The target was a GCN5-related N-acetyltransferase from Gammaproteobacteria.

Target sequence: MIKKQDNQKTQAEVTMKIELRKAIPADSAFLLELRGQTMGPHIAAMGLPTSKEDYLERVNYRFDDAKIIMVDNHPAGLFKTCFLADKNQWFLVQIQVHPDFQNRRIGYTLVNQLLEQAAHDHADVYLTVFKSNPAQHLYLRLGFKQVGETEHEYEMLWTPKSAL

Starting minibinder sequence: MLELRADMTADEAKAAIRRSLREHPGELSAAVWDYLLSAVDQMVDGFPDEPLDPSEVAFLLGIIEANR

All structures and changes in binding described here were computed from modelled interfaces, and none was measured.

## Step 1: F47->D

The model suggested that F47->D left affinity far lower than in the starting design, the initial running best. The binder's F47 had reached from a loop onto the target's Y108, L138, R141 and L142. The variant could not be placed reliably, probably because a small, charged aspartate could not cover that largely hydrophobic patch.

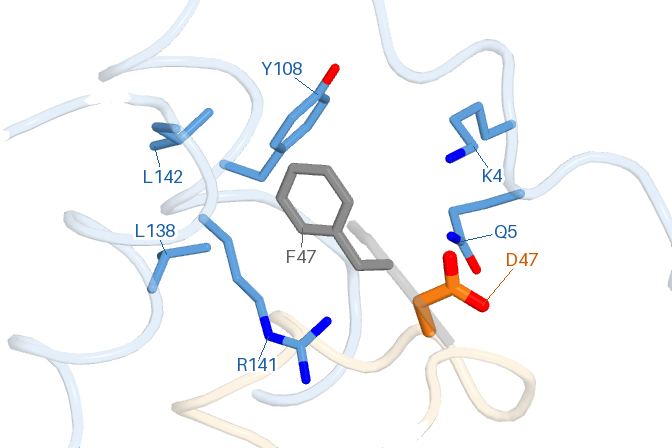
F47->D laid onto the earlier pose near Y108, L138, R141 and L142, with the old side chain gray, the new one orange and target residues blue. In every panel, a dashed line is a polar contact in that particular model; the text goes by what most predictions agree on, which may be fewer bonds.

## Step 2: D45->V + P51->W

Against the running best, D45->V + P51->W ranked far lower for predicted binding. In the binder's loop, D45 had hydrogen-bonded to the target backbone at R105, G107 and Y108. Valine offered only nonpolar contact, whereas W51 kept proline's backbone bond to the target's R141. The lost aspartate bonds seemed the likelier cause, though neither substitution was tested alone.

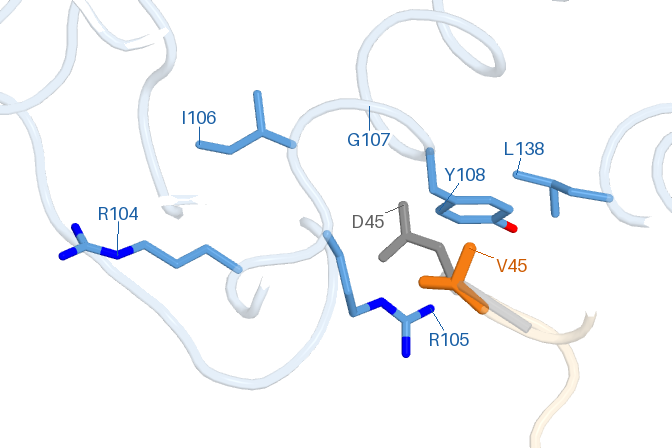
D45->V beside the target's R105, G107, Y108 and L138.

## Step 3: K14->E + G46->S

With K14->E + G46->S, computed affinity fell steeply. The binder's K14, in helix 1, lost its faint contact with the target's N103, while S46 in the loop gained a backbone hydrogen bond to the target's R105. Elsewhere, the binder's Y35 lost its bond to the target's H42, and its M43 left the target's P134. Replacing a flexible glycine may have disturbed the fit, but the charge reversal could also have contributed.

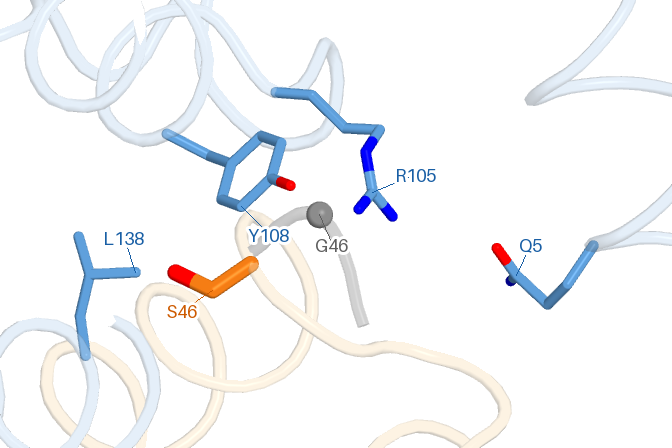
G46->S near the target's R105, Y108 and L138.

## Step 4: Q42->L

Swapping in Q42->L gave predicted binding about equal to the running best, and the substitution was not kept. From the binder's helix 2, leucine rested on the target's P134 just as glutamine had, suggesting that the amide was dispensable.

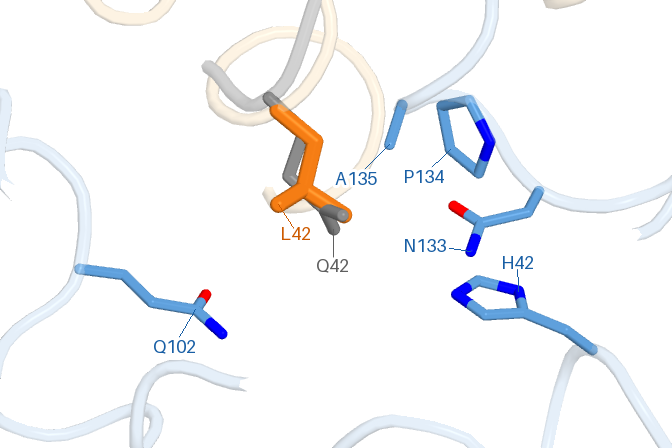
Q42->L with the target's H42, Q102 and P134.

## Step 5: F47->S + V57->A

For F47->S + V57->A, the model's verdict was a greatly impaired binder. Serine hydrogen-bonded to the target's R105 but abandoned the patch around Y108 and L138. Position 57, in the binder's helix 3, made no lasting target contact either way. As in step 1, losing the aromatic ring was the likely problem, and new hydrogen bonds did not compensate.

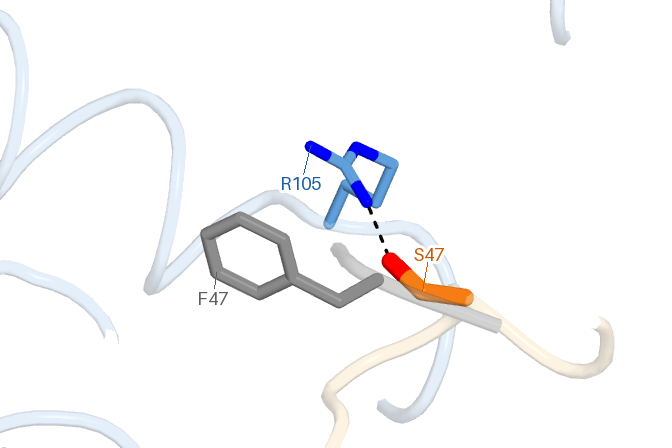
F47->S near the target's R105, with the old binder laid onto the new pose.

## Step 6: K14->R + F59->V

The model put affinity far lower after K14->R + F59->V, and found no dependable binding arrangement. The binder's F59, in helix 3, had spread across the target's S132, N133, P134 and H137. Valine was probably too short to do so, although the conservative change at peripheral position 14 could not be excluded.

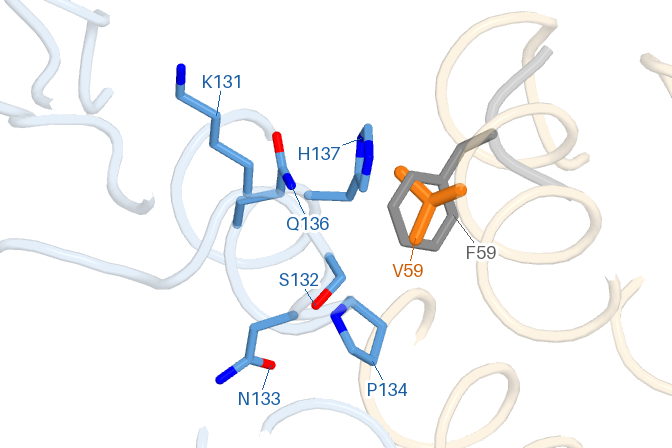
F59->V beside the target's S132, N133, P134 and H137.

## Step 7: E56->S

Compared with the running best, E56->S ranked far lower for computed binding. The binder's E56, also in helix 3, had lain against the target's H137 and formed a salt bridge with R141. Serine, short and neutral, only grazed H137. The binder's F47 also slipped off the target's L138 and R141, so the salt bridge may have helped organize the neighbouring hydrophobic contacts.

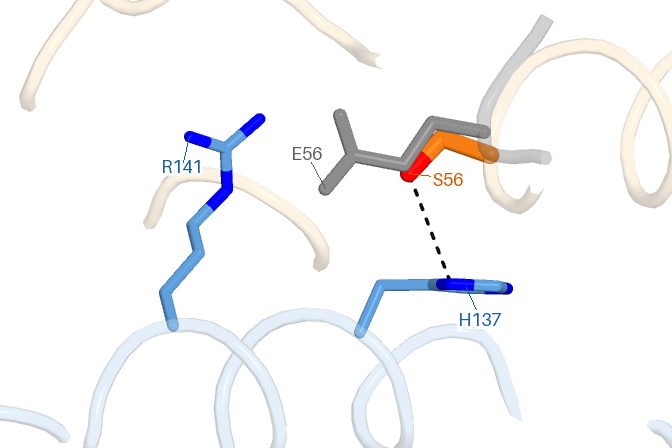
E56->S with the target's H137 and R141.

## Step 8: Q42->S + E50->R

Once the binder carried Q42->S + E50->R, its predicted affinity fell. S42 still touched the target's P134, but the loop's E50 salt bridge with the target's R141 gave way to two positive charges close together. The binder's F47 again left L138 and R141. Repulsion was a plausible cause, though the serine's share was unknown.

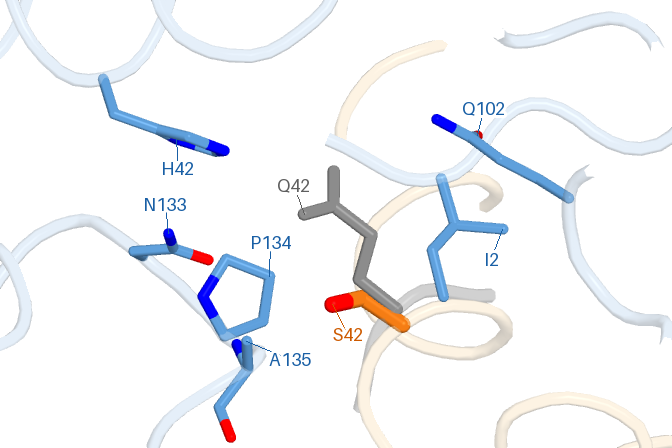
Q42->S with the target's H42, Q102 and P134.

## Step 9: F59->Y

Swapping in F59->Y produced a weaker binder in the model. Tyrosine hydrogen-bonded to the target's S132 backbone and stayed against P134 and H137, but no longer lay against N133. Meanwhile the binder's F47 lost the target's L138, R141 and L142. Accommodating the hydroxyl may have shifted the binder, costing more than the new bond returned.

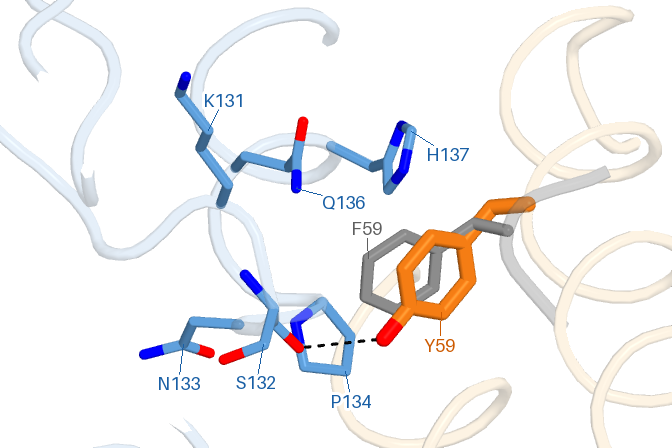
F59->Y beside the target's S132, N133, P134 and H137.

## Step 10: M43->P

The computed verdict on M43->P was a severely impaired binder, whose position on the target was uncertain. The binder's M43 had sat against the target's P134 and H137, with a backbone hydrogen bond to R141. Proline removed that long nonpolar side chain and, lacking an amide hydrogen, probably distorted helix 2 as well.

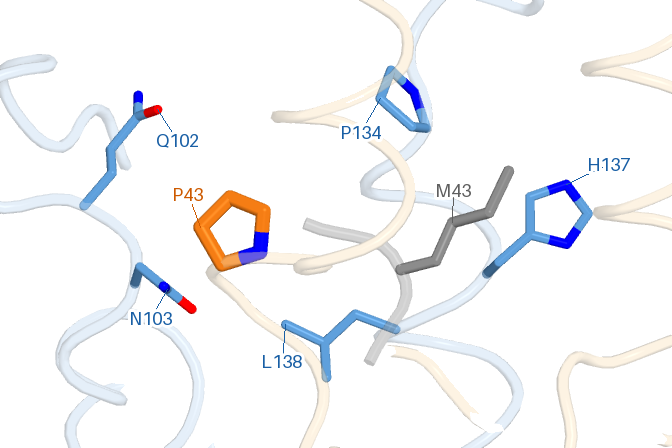
M43->P laid onto the earlier pose near the target's P134, H137 and L138.

## Step 11: Q42->F

The model suggested that Q42->F lowered affinity. The ring kept contact with the target's P134 and added Q102, so the contacts did not explain the decline. Since leucine had been tolerated here, a bulkier, more rigid side chain may simply have fitted less well.

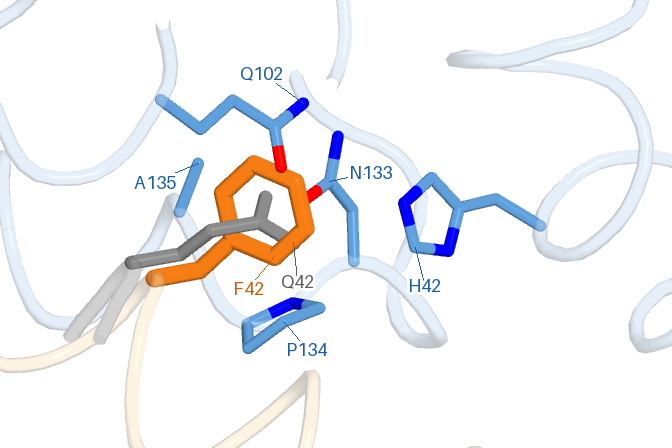
Q42->F with the target's H42, Q102 and P134.

## Step 12: M43->K + E56->S

Benchmarked against the running best, M43->K + E56->S ranked far lower for predicted binding and could not be docked convincingly. Lysine introduced a charge where methionine had met the target's P134 and H137, while serine removed the salt bridge to R141. Because E56->S alone had been very damaging, the lysine's own effect remained unclear.

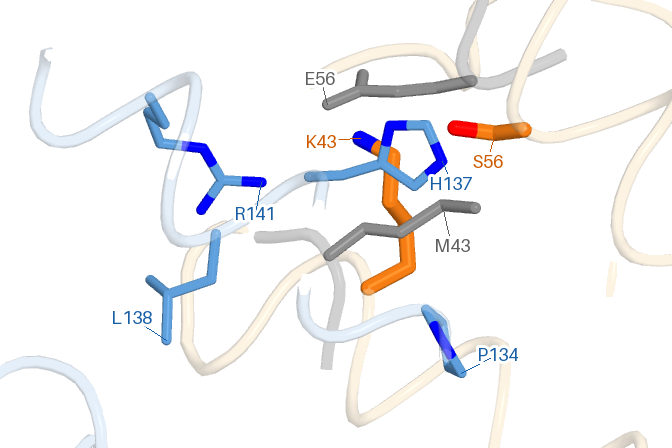
M43->K + E56->S near the target's P134, H137, L138 and R141.

## Step 13: V44->T

With V44->T, predicted affinity rose, and this variant became the running best. Both residues, at the end of the binder's helix 2, only brushed the target's R141, so the contacts did not account for the gain. Threonine kept valine's branched shape while adding a hydroxyl, which perhaps suited a position near charged groups.

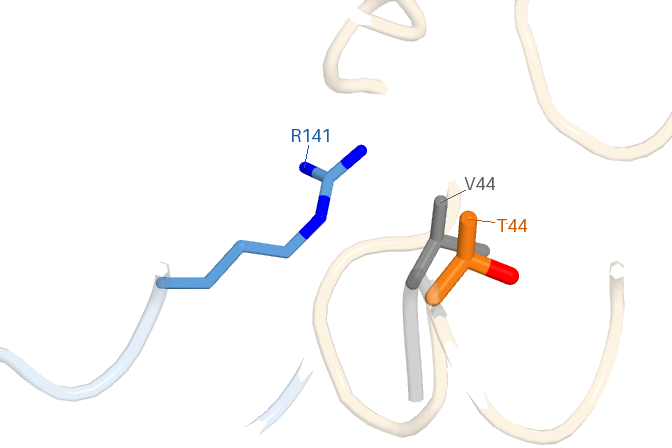
V44->T beside the target's R141.

## Step 14: E50->Y

Adding E50->Y to the T44 design made it a much weaker binder in the model. Tyrosine lay against the target's R141 but could not replace the salt bridge. The binder's M43 lost its backbone bond to that arginine, and its F47 came away from the target's L138 and R141. Together with step 8, this pointed to a need for negative charge at position 50.

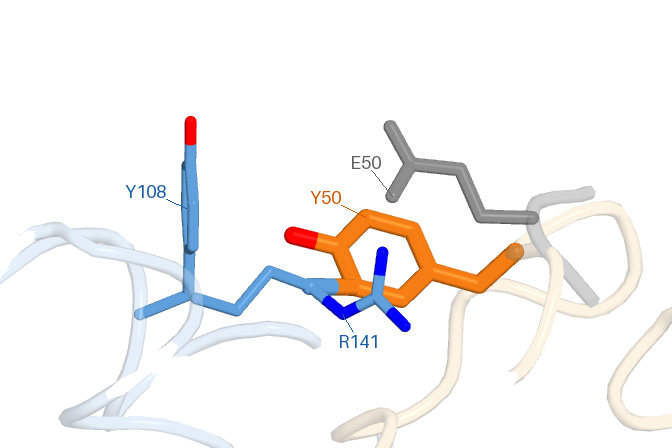
E50->Y with the target's Y108 and R141.

## Step 15: D45->I + E56->Y

The model judged D45->I + E56->Y a greatly impaired binder and gave it no trustworthy placement. Isoleucine could not reproduce the binder's D45 hydrogen bonds to the target backbone, nor could tyrosine supply E56's charge to the target's R141. Either loss might have sufficed.

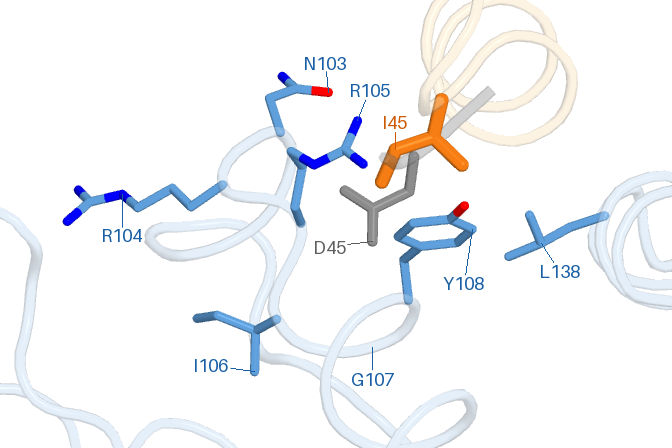
D45->I beside the target's R105, G107, Y108 and L138.

## Step 16: R5->T + A10->P

The model suggested that R5->T + A10->P raised affinity above the T44 design, and both were kept. Neither position, in the binder's opening loop and helix 1 respectively, had a persistent target contact before or after. Elsewhere, the binder's M43 gained a backbone-to-backbone hydrogen bond with the target's L138 and its T44 settled against R141, while its F59 lost the target's Q136. The effect was presumably indirect, perhaps through the binder's fold, and could not be assigned to either substitution.

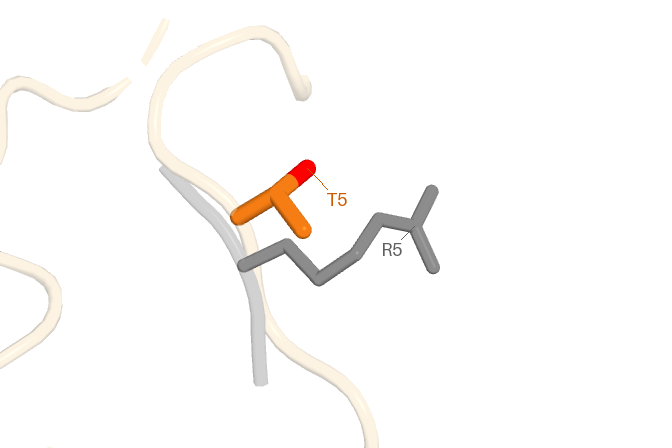
R5->T, with no target residue close enough to be drawn.

## What the predictions favored

The best design overall carried R5->T + A10->P + V44->T. It ranked far above the start for predicted binding, and its interface was modelled with confidence.

Final sequence: MLELTADMTPDEAKAAIRRSLREHPGELSAAVWDYLLSAVDQMTDGFPDEPLDPSEVAFLLGIIEANR

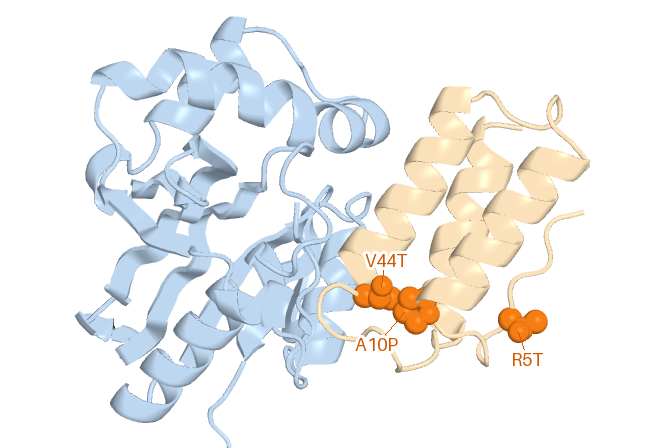
The final complex, with the target pale blue, the binder pale orange and side chains differing from the start as orange spheres.

The predictions favored phenylalanine at binder position 47, covering the target's Y108, L138, R141 and L142, and at 59, covering S132 to P134 and H137. They also favored the binder's nonpolar M43 against the target's P134 and H137, and its D45 bonding to the target backbone around R105, although D45 was never varied alone.

Around the target's R141, the model preferred glutamate at binder positions 50 and 56, even though only E56 retained a salt bridge in the final structure, and threonine over valine at 44. Binder position 42 accepted glutamine or leucine. The binder's Y35, A39 and D41 met the target's H42, P134 and N103 respectively, but went untested.

The changes to avoid, on these predictions, were shrinking either phenylalanine, removing the acidic side chains, and putting proline at 43, phenylalanine at 42 or tyrosine at 59. New hydrogen bonds did not rescue variants in which F47 had lost its hydrophobic contacts, and the gains came from the edge of the interface or beyond it.